# Nanobody variants against a ribonuclease P protein component

Target, the ribonuclease P protein component from the Bacteroidota/Chlorobiota group: MKQYGLSAAERIKRKKDFELVYNKGYVLISPSKKLKAIYYAESQAEDPGVKTAYAVARKSGKAVWRNRIKRLMRESYRLNKSILTEPCNENKIKLLLVFASHTMNQTRNKKVKLNEVMPEVVELMKKVKDRLELK

Starting nanobody, numbered sequentially along the chain: EVQLVESGGGLVQPGGSLRLSCVGSGRINRLFIRGWYRQAPGQEPEFLARIRLFGSTKYADSVKGRFTISRDLAKSTVYLQMDYLKPEDTAVYYCNAGDAPDDDEAWGQGTQVTVSS

Co-folded model of the target and the binder:
């Protein structure tokens, strides 16, 4: 099922795209406050769809722990991406979306599993979708 | 630079129909066409209809059931179908575009609609 794959084309790569999301994007925080999303959207896009990136603050833990959190967020998005990819493609929207750690850190969250991260990511995705629907 | 162009206005008899178009060009892709307003001489501007980014619609009570907003995504065009027109619908009609997530917006120059015998 191609809807659950995550190709290089679905990742934010261009410096200008990172600048757009960080300078003009909206910030949403998950209910637990562990994670956040930063997003920026363009309408009537020539290249509709969703591009993602994953960030974990260096101060939040050691590199192995941080890379695991990034992988868990990426996997959580990959398995649920149709929540955003379908409406964005259907409505010719380009969405730039960064998932990031907020209050999550290695001291308080030493052993983190997919079943703890995925609900946070999905809730953030639903909030992004709801905010876009109101525009 | 953002350019919105309204068209389709004109003179029509009461009970008649008109279809307005709003076409965006230039750097409009950062602004999405949201909807329609009108203003008659000596009156305050009135919201009429909007279409949201994912296609849902909202109408002012004064035009609900008579006006229909729609869009053609391939042509970057938003339409206002106006049916059962009344003399009180006489006004300059404007389309509007906004920038998500910013509050920047753009307006067209307007198209005159006149409903009279």
């Amino acid at each position: 099922m191609k809807q659950y794959g995550l190709s290089a084309a679905e990742r934010i790569k261009r410096k200008k795209d990172f600048e757009l999301v960080y300078n003009k994007g909206y910030v949403l925080i998950s209910p637990s406050k562990k994670l956040k999303a930063i997003y920026y959207a363009e309408s009537q896009a020539e290249d509709p769809g969703v591009k993602t990136a994953y960030a974990v603050a260096r101060k939040s833990g050691k590199a192995v722990w941080r890379n695991r959190i990034k992988r868990l967020m990426r996997e959580s998005y990959r398995l649920n991406k149709s929540i955003l990819t379908e409406p964005c493609n259907e409505n010719k929207i380009k969405l730039l979306l960064v998932f990031a750690s907020h209050t999550m850190n290695q001291t308080r969250n030493k052993k983190v599993k997919l079943n703890e991260v995925m609900p946070e990511v999905v809730e953030l995705m639903k909030k992004v979708k709801d905010r876009l629907e109101l525009k | 630079e953002v350019q919105l162009v309204e068209s389709g206005g004109g003179l029509v008899q009461p009970g008649g129909s008109l279809r307005l178009s709003c076409v965006g060009s230039g750097r409009i892709n950062r602004l999405f066409i949201r909807g329609w307003y009108r203003q008659a001489p000596g009156q305050e501007p009135e919201f009429l209809a909007r279409i949201r980014l994912f296609g849902s619609t909202k109408y002012a009570d004064s035009v609900k059931g008579r006006f229909t907003i729609s869009r053609d995504l391939a042509k970057s065009t938003v339409y206002l179908q106006m049916d059962y027109l009344k003399p009180e619908d006489t006004a300059v009609y404007y389309c509007n575009a906004g920038d998500a997530p910013d509050d920047d917006e753009a307006w067209g120059q307007g198209t005159q609609v006149t409903v009279s015998s």

All structures and binding outcomes below are computational predictions, not measurements.

## 1. I33->L and L53->F

In the binder's CDR1, I33 grazes target Q44. In CDR2, L53 rests against target I93, L132 and K135, with a main-chain hydrogen bond to K135. Introducing both replacements sharply lowers predicted affinity, and the starting design remains the template. No reliable complex emerges. Phenylalanine may crowd the site, but its effect cannot be separated from that of L33.

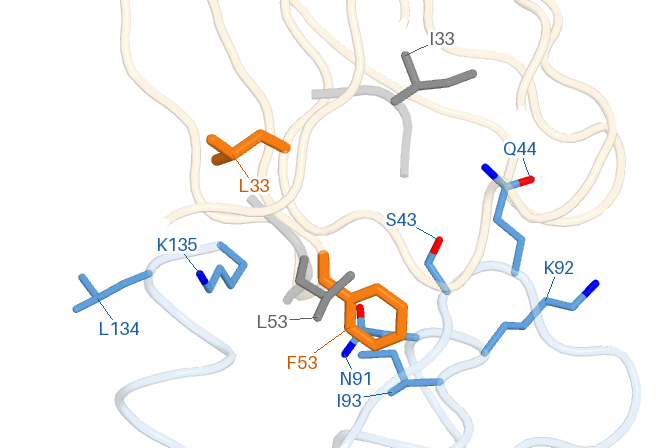
L53->F and I33->L overlaid on the template's pose near target I93 and K135, with old side chains gray, new ones orange and target residues blue. Each close-up shows one of several predicted models, with close polar atoms joined by dashes; the description keeps to bonds found in a majority of the models.

## 2. R30->L and I33->L

Binder R30, in CDR1, lies near the similarly charged target K24, while I33 skims target Q44. This mutant is predicted to bind far worse and has no dependable pose. Removing a possible repulsion is evidently not enough. Both mutants carrying L33 fare badly, which casts suspicion on it without isolating it.

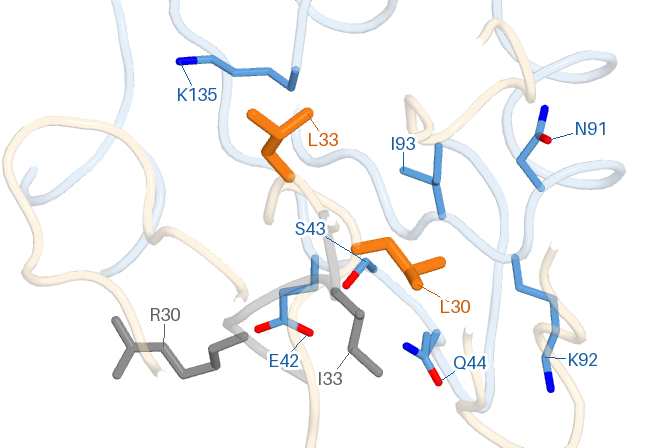
R30->L and I33->L overlaid on the template's pose near target S43 and Q44.

## 3. L31->K and F54->Y

Binder L31, in CDR1, brushes target S43, and F54, in CDR2, nestles among target P87, N91, I93, L132 and E133. The mutant is expected to bind much more loosely than the template. Its placement is uncertain. A hydroxyl may suit this largely nonpolar patch poorly, although the added lysine could also be responsible.

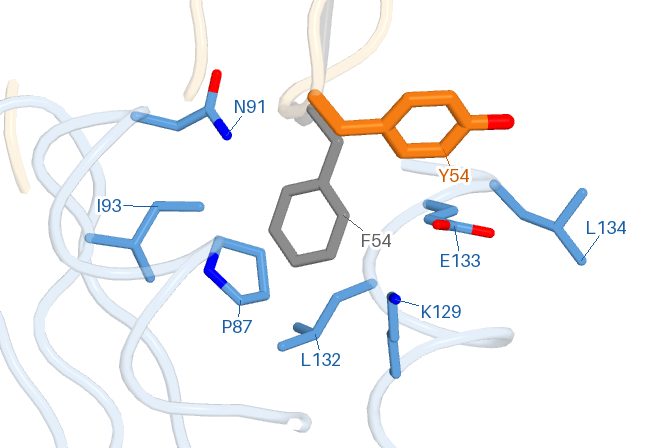
F54->Y overlaid on the template's pose among target P87, N91, I93 and L132.

## 4. R50->P and D99->E

Binder R50, in CDR2, lightly touches target L134 and K135, whereas D99, in CDR3, has no stable partner on the target. With these replacements, binding should weaken greatly. No credible complex forms. The sparse original contacts do not explain this, but proline may distort the strand leading into CDR2.

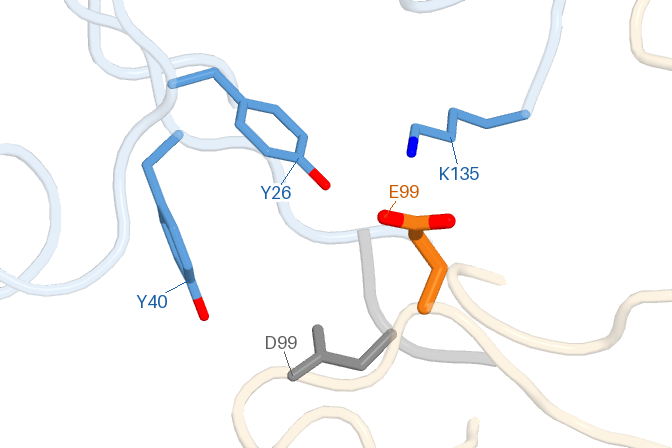
D99->E overlaid on the template's pose near target Y26, Y40 and K135.

## 5. R52->Q and P101->Y

Binder R52, in CDR2, lies along target L134 and K135 and hydrogen-bonds to the L134 backbone. P101, in CDR3, leans on target Y26. The predicted effect on binding is strongly negative. Without a trustworthy pose, neither the shorter residue at 52 nor the bulkier one at 101 can be singled out.

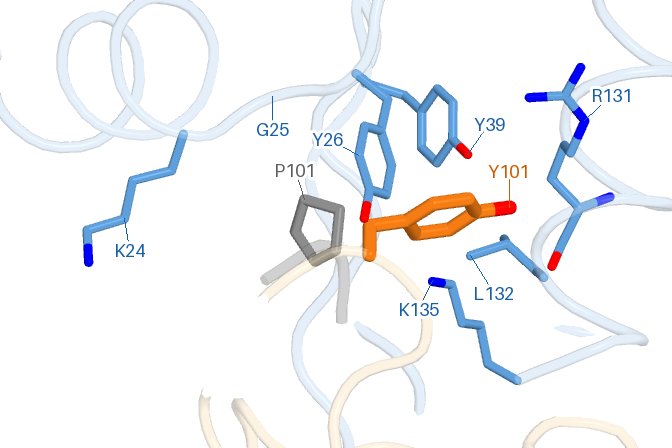
P101->Y overlaid on the template's pose near target Y26 and Y39.

## 6. N29->R and P101->Q

Binder N29, in CDR1, forms backbone hydrogen bonds with target S43, and P101 meets target Y26. Set against the template, this mutant shows superior predicted binding and becomes the new template.

R29 only grazes target E42 and S43. Q101, however, lies against target Y26 and Y40 and makes a backbone hydrogen bond with Y26. Binder A100 now meets target A41, and binder D102 forms a salt bridge with target K135. Unlike proline, glutamine can donate hydrogen bonds, which may help seat CDR3, though this pair does not isolate its contribution.

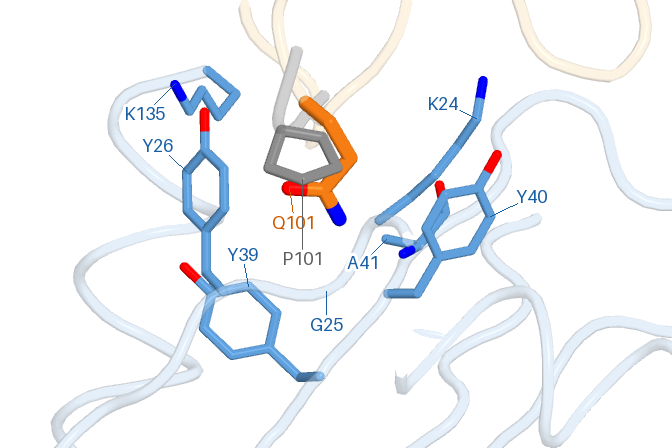
P101->Q beside target Y26, Y40 and A41.

## 7. F54->N and D103->G

Binder F54 occupies the patch formed by target P87, N91, I93, K129, L132 and E133, while D103, in CDR3, skims target K24. Introducing these replacements greatly lowers predicted affinity, and no convincing pose remains. Small, polar asparagine probably cannot cover the patch, and glycine may also loosen CDR3.

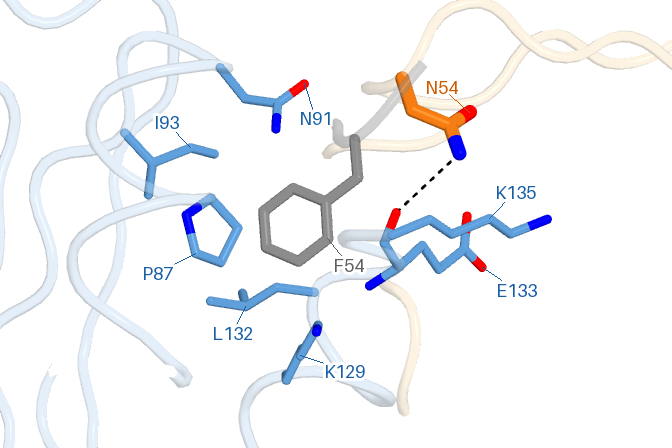
F54->N among target P87, I93, K129 and L132.

## 8. F32->I and L53->V

Binder F32, in CDR1, contacts target S43 and K135, with a backbone hydrogen bond to S43. L53 sits against target I93 and K135. This mutant is predicted to bind about as well as the template, which is retained.

V53 keeps those contacts and the main-chain bond to K135, while I32 keeps only its packing against S43. Binder F54 reaches target C88 and Q101 bonds to the target K24 backbone, but the A100 contact and D102 salt bridge disappear. Gains and losses may cancel.

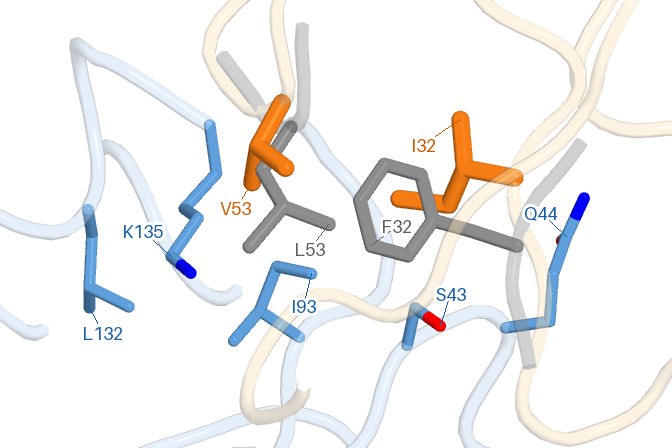
L53->V and F32->I near target S43, I93 and K135.

## 9. R52->L

Binder R52 lies against target L134 and K135. The mutant is expected to bind more tightly and becomes the template.

L52 makes only glancing contact with target E133, L134 and K135, and the D102 salt bridge is lost. However, binder Q101 gains hydrogen bonds to the backbone of target K24 and A41, and A100 reaches target S43. The benefit seems indirect: removing a positive charge near target K135 may let CDR3 settle better.

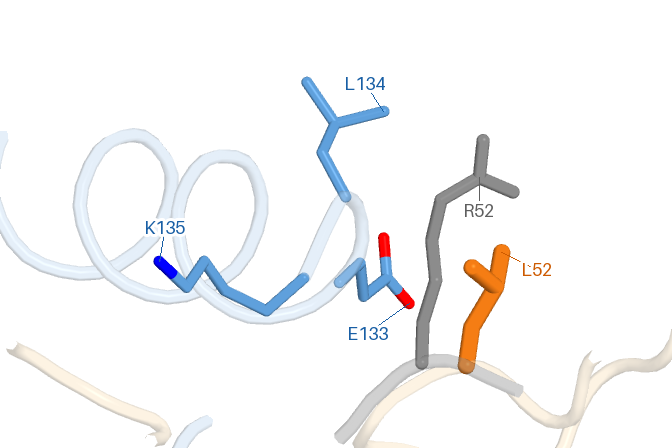
R52->L beside target E133, L134 and K135.

## 10. Q101->P

Binder Q101 hydrogen-bonds to the backbone of target K24, Y39 and A41, makes a backbone bond with Y26, and lies against Y26 and Y40. With proline restored, binding should weaken greatly.

P101 has no stable contact and the pose shifts, separating binder R30, F54 and A100 from target S43, K129 and A41, respectively. This single replacement suggests that glutamine's hydrogen bonds anchor the wider interface.

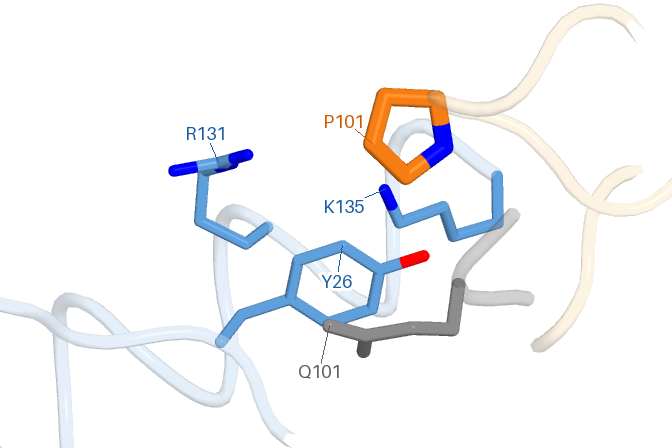
Q101->P near target Y26 and K135, with the template overlaid on the mutant's pose.

## 11. D99->I

Binder D99 only brushes target A41 and K135. The predicted effect of isoleucine here is strongly negative. I99 finds no lasting partner, and neighbouring A100 loses target A41 and S43. Direct contacts explain little, so aspartate may instead support the shape of CDR3.

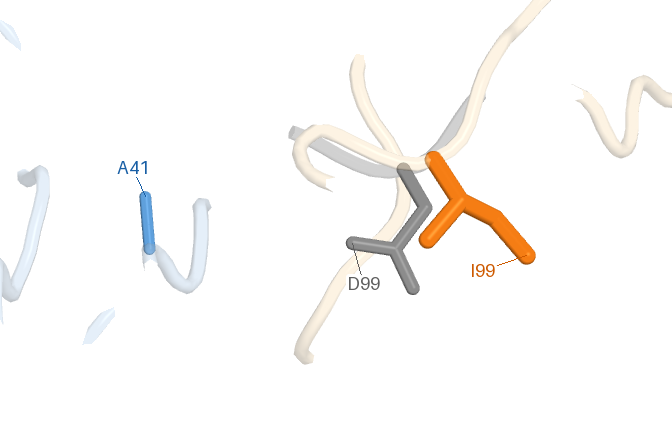
D99->I near target A41.

## 12. R29->N and Q101->P

Binder R29 grazes target Q44, while Q101 bonds to the target backbone around Y26 and Y39. Compared with the template, predicted binding is far inferior, with no reliable pose. Restoring asparagine does not appear to make up for losing the glutamine.

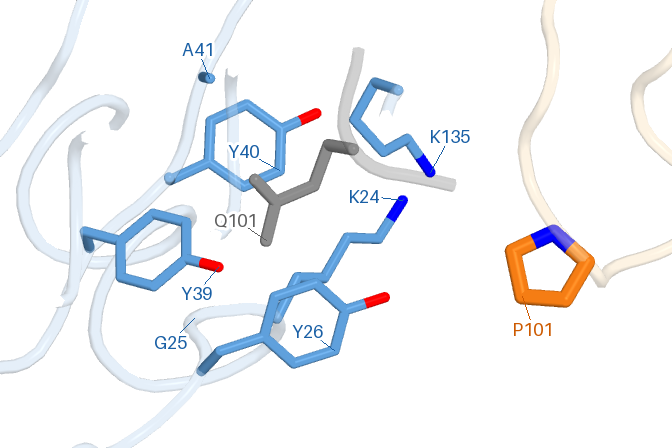
Q101->P overlaid on the template's pose near target K24, Y26, Y39 and A41.

## 13. R29->V and G55->E

Binder R29 and G55, the latter in CDR2, lightly touch target Q44 and N91, respectively. Introducing both replacements sharply lowers predicted affinity, and no dependable complex results. Such faint contacts offer no explanation, although the turn beside binder F54 may need glycine's flexibility.

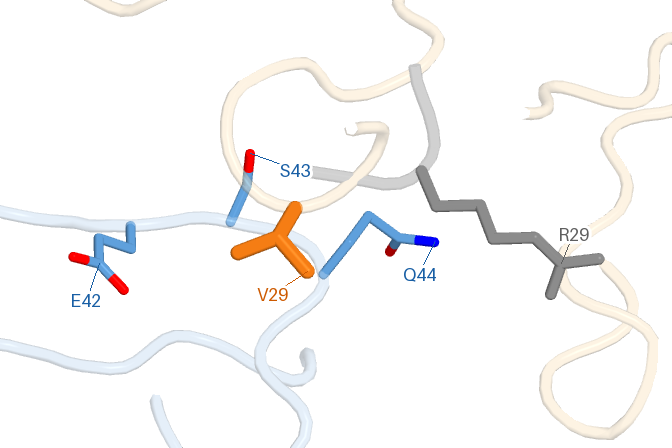
R29->V overlaid on the template's pose near target E42, S43 and Q44.

## 14. F54->W and Q101->F

Binder F54 covers the patch around target I93 and L132, and Q101 bonds to the target backbone. This mutant is predicted to bind far worse.

W54 adds contact with target C88 and a hydrogen bond to the K129 backbone. F101 lies against target Y26, Y39, Y40, A41 and L132 but loses glutamine's hydrogen bonds. Binder A100 leaves target A41 and S43, and binder R30 approaches the positive target K24. Broader packing apparently cannot replace the polar anchor, though tryptophan may share responsibility.

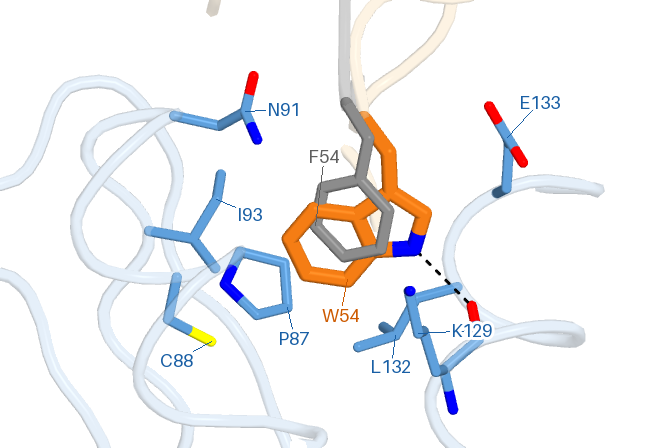
F54->W among target P87, C88, I93 and K129.

## 15. L52->Y and D102->E

Binder L52 skims target E133, L134 and K135, and D102 grazes K135. The mutant is expected to bind more tightly and becomes the template.

Y52 rests against target L134, and E102 lies along target K24 and forms a salt bridge with it, although binder A100 loses target S43. Both longer side chains plausibly improve reach, but their contributions are not separated.

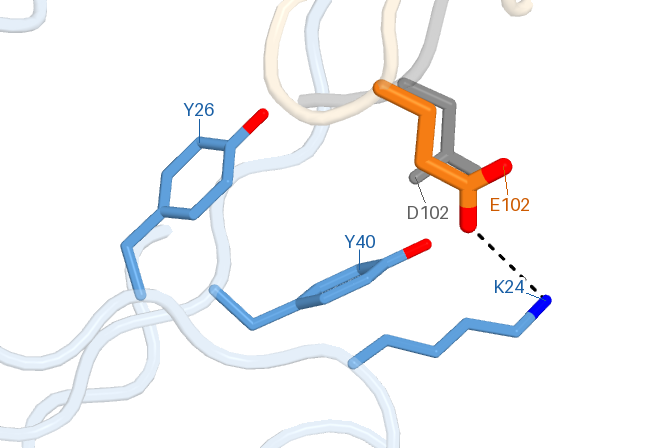
D102->E near target K24, Y26 and Y40.

## What the predictions favor

The best design carries N29->R, R52->Y, P101->Q and D102->E. It is predicted to bind far better than the starting nanobody, with moderate confidence in its interface.

Final sequence: EVQLVESGGGLVQPGGSLRLSCVGSGRIRRLFIRGWYRQAPGQEPEFLARIYLFGSTKYADSVKGRFTISRDLAKSTVYLQMDYLKPEDTAVYYCNAGDAQEDDEAWGQGTQVTVSS

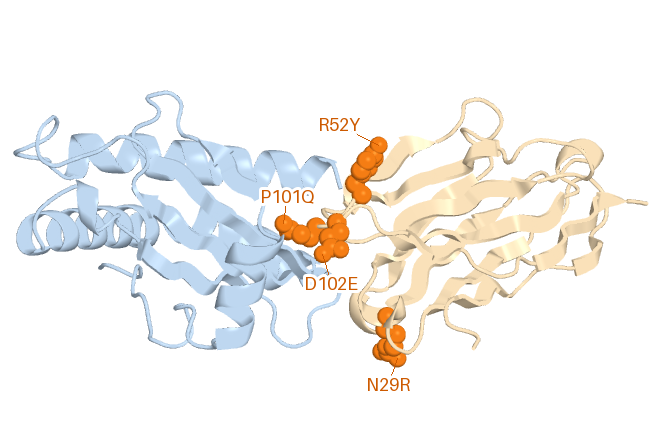
The final complex, with the target pale blue, the binder pale orange and side chains that differ from the start as orange spheres.

In CDR3, the predictions favor glutamine at 101, bonding to the backbone of target K24, Y39 and A41 while lying against Y26 and Y40. They also favor keeping D99, with an acidic residue at 102 long enough to reach target K24.

In CDR2, they favor phenylalanine at 54 against target P87, I93 and L132, an aliphatic residue at 53 whose main chain pairs with target K135, and leucine or tyrosine over arginine at 52. Binder R30 and F32 at target S43, R50 at K135, and framework R71, L73 and S76 at N91, K92 and Q44 complete the interface.

The clearest replacements to avoid are proline at 101 and isoleucine at 99. Aromatic residues at 53 or 101, leucine at 33, proline at 50, glutamate at 55 and the alternatives tried for F54 also accompany large predicted losses, but only in paired mutants.